Interviewer: The target is a DUF6984 domain-containing protein from Parvibaculum.

Target sequence: MRPEEKLLIFNAARCLDGKRAGRLLSDMDCATARSELPDGSIVGFEIDGYDRPETWQQRAVPVEMEVDDEDGAEISATLYTDSNDRLLEMELIRRCGGPVVRPRWQTLRLWA

Starting binder sequence: MIRASAVVTDEDGNDVVQSVTALLFDDKNGNYDIVLRIRFKEPQKGNKPYKVVITLEDGETIEMTITEAKGKYSDFFFDLDEVLR

Folding the sequences together gives this model.
Amino acid sequence: MRPEEKLLIFNAARCLDGKRAGRLLSDMDCATARSELPDGSIVGFEIDGYDRPETWQQRAVPVEMEVDDEDGAEISATLYTDSNDRLLEMELIRRCGGPVVRPRWQTLRLWA
Amino acid sequence: MIRASAVVTDEDGNDVVQSVTALLFDDKNGNYDIVLRIRFKEPQKGNKPYKVVITLEDGETIEMTITEAKGKYSDFFFDLDEVLR
Repeated sequence: MRPEEKLLIFNAARCLDGKRAGRLLSDMDCATARSELPDGSIVGFEIDGYDRPETWQQRAVPVEMEVDDEDGAEISATLYTDSNDRLLEMELIRRCGGPVVRPRWQTLRLWA
Repeated sequence: MIRASAVVTDEDGNDVVQSVTALLFDDKNGNYDIVLRIRFKEPQKGNKPYKVVITLEDGETIEMTITEAKGKYSDFFFDLDEVLR
């Protein structure tokens, strides 16, 4: 799992109640990340020892995160869980669409 | 940026998506760029239309048609003023 993936999960967890935060951080420690798209804008997580139900539903963690791409374009960053609150996916969506290039993760910010 | 909800249906009114994300980015000229990411239940071939209804925070809706959705994931972007015209 890459440092930027851990950074996103950690920042999301800090904004949740202790039970949900603990679940995400525990899952992070036991997860393998896999890019679903070539630009890395969707990363799926598989958790060791967890049999994810085939009928799972994606739920956005209610933490709004934003980061700048290398050219200054805004990127929305979203963390998802399944319906059991287990770590599922991170998604990056760049302003005006198109591929994510190289996020400047030091610019990561939370906003309400 | 503002997150909106969106519904995507095929020409028969069927729900064909696993998920959709709609975001409005302030263009700093009093308008917004709309980015739509659609994850389809099955990969699409880009040969049929889909109706999109975006619901804004105030309950106002925006309707549009997209015709070039291809693959499992499709991204579209629009200028809000042009869509409302």

Designer: All structures and binding outcomes here are computer predictions, not measurements.

Interviewer: How would binding shift if the binder took on Y73I?

Designer: It would probably strengthen, so this variant becomes the current lead. In a binder loop, Tyr73 rests against the target's Leu37 and Ile42, whereas the smaller Ile73 only grazes Ile42. Binder Arg37 settles against target Glu91, but two hydrogen bonds disappear elsewhere. These contacts don't readily explain the gain.

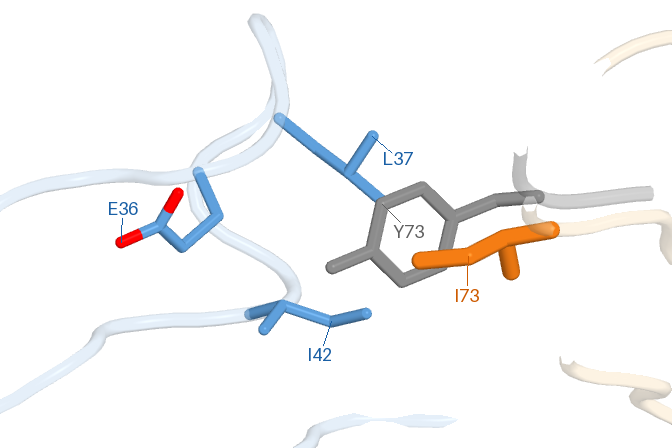
Y73I near target Glu36, Leu37 and Ile42, with the old side chain gray, the new one orange and target residues blue. Dashes in these pictures mark polar contacts in a single prediction; the discussion ignores those that don't recur across predictions.

Interviewer: Should I worry about M1I with F25K, or welcome the pair?

Designer: Binding is predicted to worsen, so the lead stays. Binder Met1 lies against target Glu66 and Ser76 and makes a backbone hydrogen bond to Trp111, while Ile1 hardly reaches the surface. On the binder's second strand, Phe25 covers target Glu74 and Arg95. Lys25 forms a salt bridge with Glu74 but puts positive charge beside Arg95, which loses its bonds to binder Asp26 and Asp33. Either mutation could be responsible.

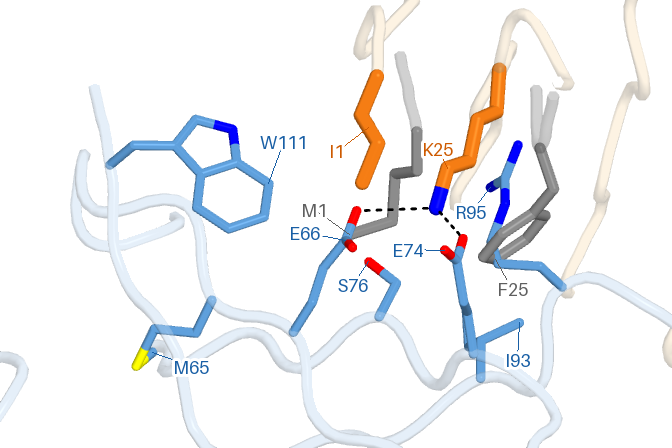
F25K and M1I, with target residues including Glu66, Glu74, Ser76, Arg95 and Trp111.

Interviewer: Were the binder to carry S19Y and S74P, how would it fare?

Designer: Likely better than the current lead, and both mutations carry forward. Ser19, on the binder's second strand, just brushes target Gln58, while Tyr19 spreads its ring against Gln58 and Tyr80. Binder Gln18 and Thr21 also gain hydrogen bonds to those two residues, respectively. Loop position 74 has no lasting target contact as serine or proline. The added aromatic surface is a plausible cause, but proline may also help by stiffening the loop.

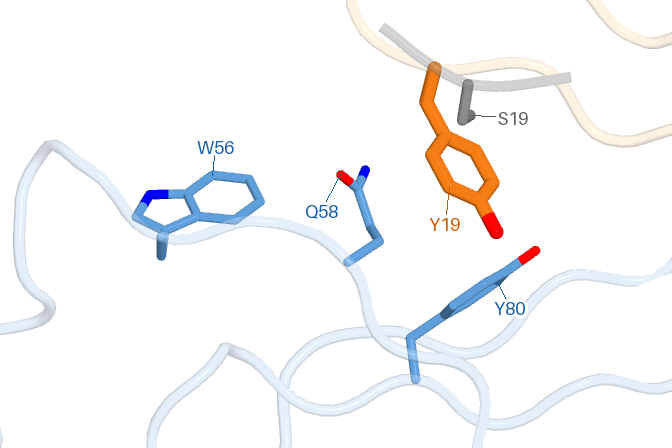
S19Y with target Trp56, Gln58 and Tyr80.

Interviewer: How does the D33N variant compare with the current lead in affinity?

Designer: It matches it closely in the prediction, and we keep Asp33. That residue, on the binder's third strand, forms a salt bridge with target Arg95, whereas neutral Asn33 holds no regular contact. The bridge appears dispensable, perhaps because water competes for those charges.

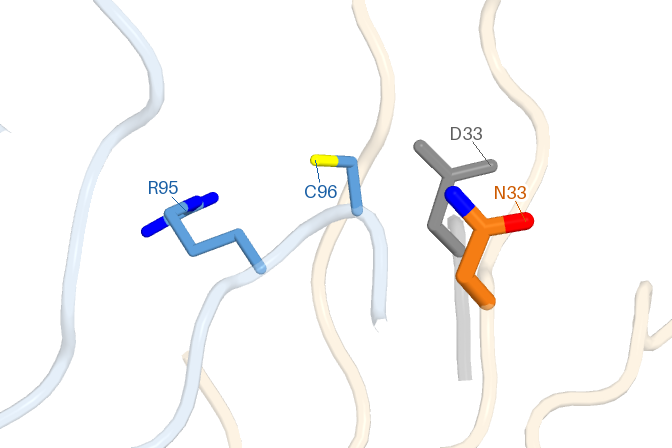
D33N with target Arg95 and Cys96.

Interviewer: What does R39Q do to affinity?

Designer: It lowers predicted affinity sharply. Arg39, further along the binder's third strand, forms salt bridges with both Glu89 and Glu91 of the target. Gln39 offers just a hydrogen bond to Glu89. I infer that this acidic pair needs a positive partner, and a neutral polar group is a poor substitute.

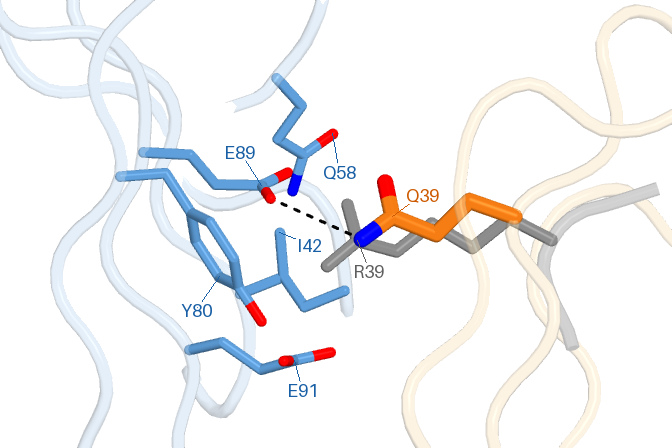
R39Q with target residues including Glu89 and Glu91.

Interviewer: Which direction does affinity move with R39E?

Designer: Steeply downward, by prediction. The model finds no reliable bound arrangement, so I can't describe new contacts. Glu39 would replace the binder's bridges to target Glu89 and Glu91 with a third negative charge, and repulsion probably adds to the loss.

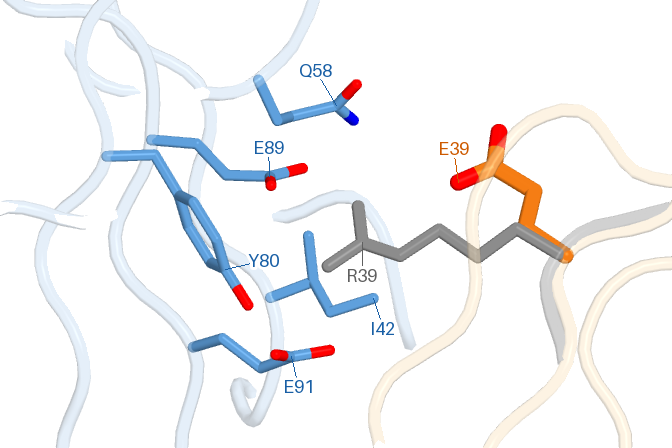
R39E laid onto the earlier design's pose, with target residues including Glu89 and Glu91.

Interviewer: How would binding respond to F25M together with R39L?

Designer: It would likely weaken greatly, with no dependable placement of the binder. Methionine trades the ring against target Glu74 and Arg95 for a flexible chain, and leucine cannot pair with target Glu89 and Glu91. Losing Arg39 could suffice, given the previous variants, so this says little about Met25.

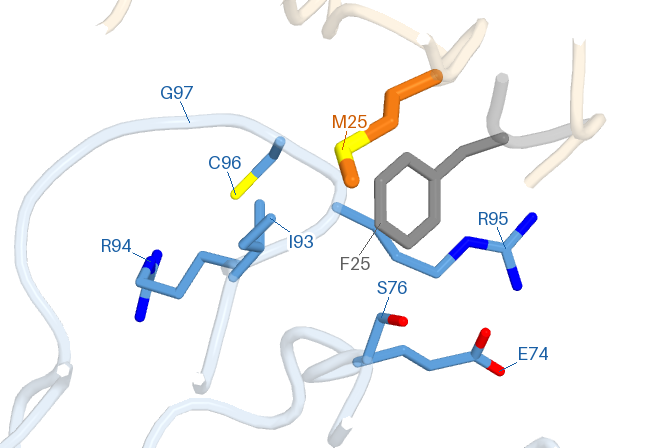
F25M with target residues including Glu74, Ser76 and Arg95.

Interviewer: Is F25Q with R39E cause for concern or for hope?

Designer: Binding is predicted to be far worse, and the docking is again uncertain. R39E alone already does that, presumably by facing the target's glutamates with like charge. Replacing the binder's Phe25 ring with a polar amide brings no rescue, though its own cost is hidden.

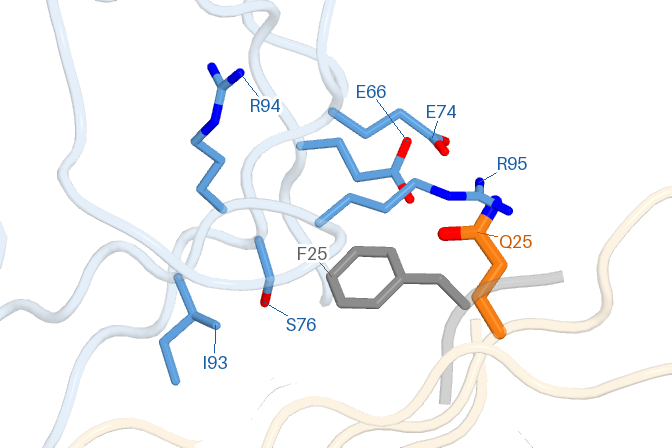
F25Q laid onto the earlier design's pose, with target residues including Glu74 and Arg95.

Interviewer: How would a binder carrying T21A and F25L fare?

Designer: Likely far worse than the current lead, with no trustworthy complex to inspect. Thr21, on the binder's second strand, hydrogen-bonds to target Tyr80 and Glu91 and leans on Ile93. Alanine lacks the hydroxyl for those bonds. Leucine keeps position 25 hydrophobic but loses the flat face against target Arg95. I can't divide the blame.

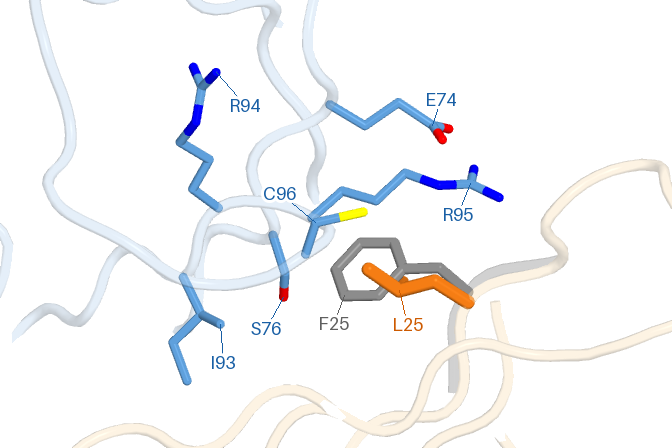
F25L laid onto the earlier design's pose, with target residues including Glu74, Ile93 and Arg95.

Interviewer: I'd like to know how D26H compares with the current lead.

Designer: It falls short in predicted affinity. Asp26, on the binder's second strand, has a backbone hydrogen bond with target Arg95, while His26 makes only glancing contact. Binder Asp33 also loses its bridge to Arg95, though D33N suggests that costs little. Aspartate's charge may suit this positive neighborhood better, or histidine may shift the backbone.

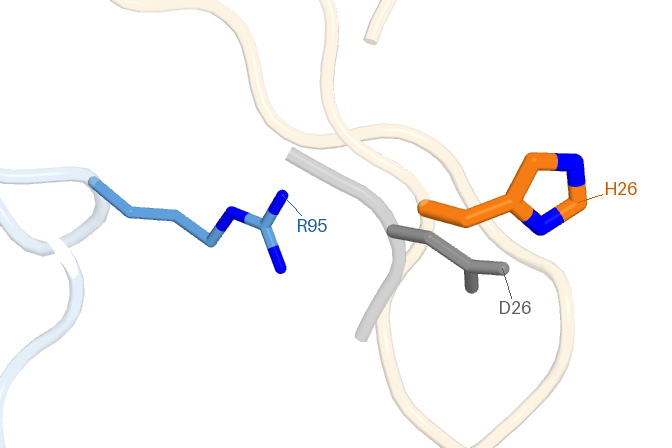
D26H with target Arg95.

Interviewer: What do R3M and D75L do to affinity?

Designer: They cut predicted affinity heavily and leave the binding mode unresolved. Arg3, on the binder's first strand, lies against target Thr78 and hydrogen-bonds to it, a bond methionine is poorly equipped to replace. Asp75, on the sixth strand, only skims target Gly98. Losing Arg3 is the more visible problem, but Leu75 could contribute.

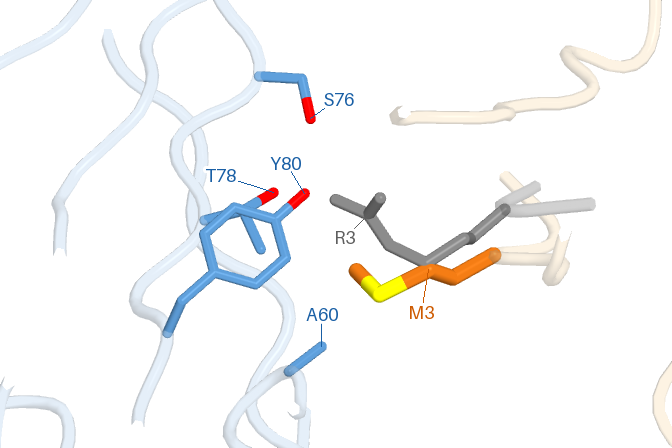
R3M with target Ala60, Ser76, Thr78 and Tyr80.

Interviewer: Which way does affinity go with I54L?

Designer: Upward in the prediction, making this the current lead. Position 54, on the binder's fourth strand, has no sustained target contact with either side chain, so the interface doesn't explain it. Leucine might fit the binder's own fold better.

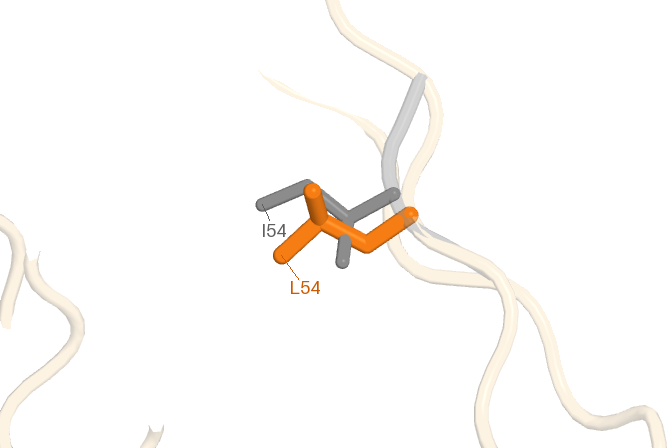
I54L, with no target residue close enough to be drawn.

Interviewer: How would binding change with F25D and R37E?

Designer: It would likely weaken drastically, and no convincing complex emerges. Arg37, on the binder's third strand, bridges to target Glu91, hydrogen-bonds to Ser41 and the Leu92 backbone, and lies along Ile42 and Ile93. Glutamate cannot donate those bonds and would probably repel Glu91. Asp25 meanwhile removes the ring from target Glu74, Ser76 and Arg95 and brings negative charge near Glu74. Either mutation might be enough.

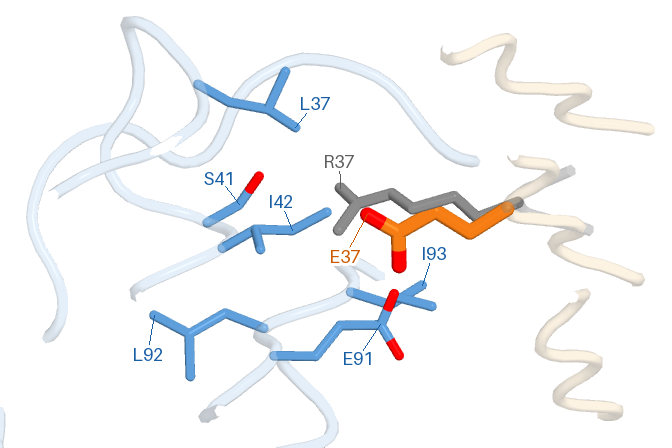
R37E laid onto the earlier design's pose, with target residues including Ser41, Ile42, Glu91 and Ile93.

Interviewer: Should R3F with F25E worry me or encourage me?

Designer: Binding is predicted to worsen considerably. Binder Phe3 keeps no steady hold where Arg3 engages target Thr78. Glu25 hydrogen-bonds to target Ser76 and still touches Arg95, but loses the ring's contact with Glu74. Binder Leu23 also comes away from target Ile93. The new hydrogen bond evidently can't offset the combined losses.

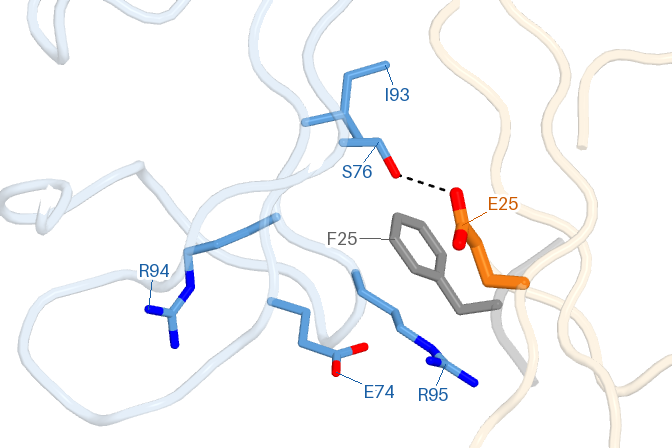
F25E with target residues including Glu74, Ser76 and Arg95.

Interviewer: With R3I alone, how would the binder fare?

Designer: Likely far worse than the current lead. Binder Ile3 loses both the hydrogen bond and the close fit to target Thr78, and binder Gln18 lets go of target Gln58. This isolates position 3. Together with the methionine and phenylalanine variants, it suggests that hydrophobic bulk cannot replace arginine's reach and polar tip.

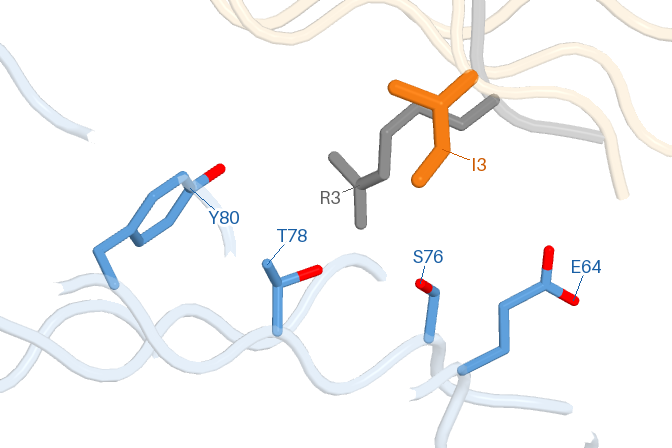
R3I with target Glu64, Ser76, Thr78 and Tyr80.

Interviewer: How does the variant with V35I and F78L compare in affinity?

Designer: It is predicted to outperform the current lead, and both mutations stay. On the binder's third strand, Val35 touches target Ile93, Arg95 and Cys96, while Ile35 keeps only Ile93. Sixth-strand position 78 has no consistent target contact before or after. Binder Arg3 gains target Ala60, Met1 moves from Ser76 to Glu64, Phe25 leaves Glu74, and the Asp33 bridge disappears. The contacts offer no clear explanation, and neither mutation can take sole credit.

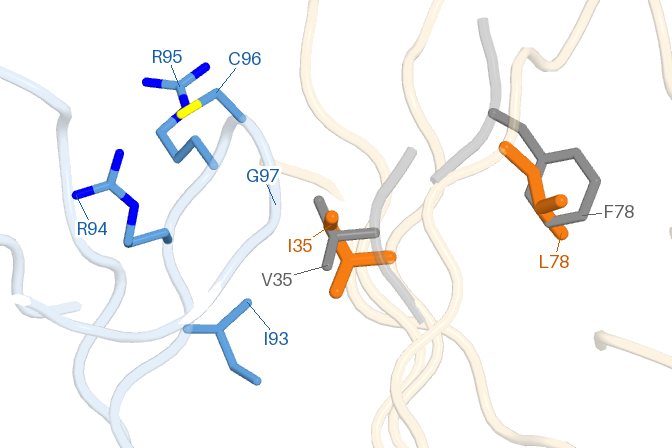
V35I and F78L, with target residues including Ile93, Arg95 and Cys96.

Interviewer: Which design is best overall?

Designer: That last variant, carrying S19Y, V35I, I54L, Y73I, S74P and F78L. It is predicted to bind far better than the start, with a confidently modelled interface.

Final sequence: MIRASAVVTDEDGNDVVQYVTALLFDDKNGNYDIILRIRFKEPQKGNKPYKVVLTLEDGETIEMTITEAKGKIPDFFLDLDEVLR

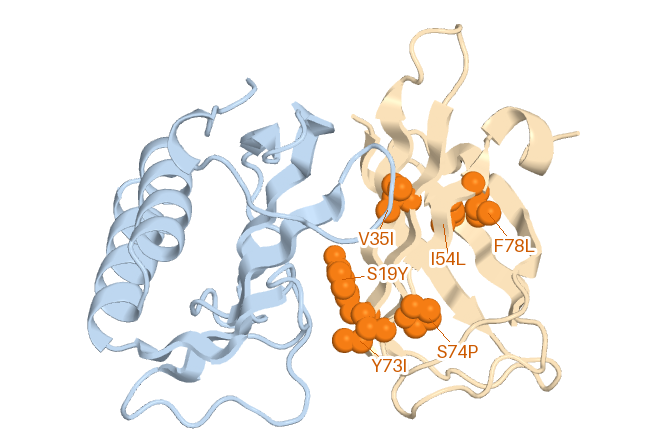
The final complex, with the target pale blue, the binder pale orange and side chains that differ from the start as orange spheres.

Interviewer: What does this target want from a binder?

Designer: The predictions most clearly favor two binder arginines: Arg39 against target Glu89 and Glu91, and Arg3 reaching target Thr78. Binder Arg37 and Thr21 also engage Glu91 and look worth keeping, although they are only mutated in pairs.

Around that polar center, the favored design sets hydrophobic Leu23 and Ile35 against target Ile93, Ile73 against Leu37 and Ile42, and Phe77 against Cys96. Its Tyr19 ring meets target Gln58 and Tyr80, and Phe25 covers Ser76 and Arg95. Every variant replacing Phe25 fares worse, but always with a second mutation.

The predictions argue against neutral or acidic residues at binder position 39, hydrophobic replacements at 3, and histidine at 26. The Asp33 salt bridge seems optional, and conservative mutations away from the interface, such as I54L, can improve predicted binding.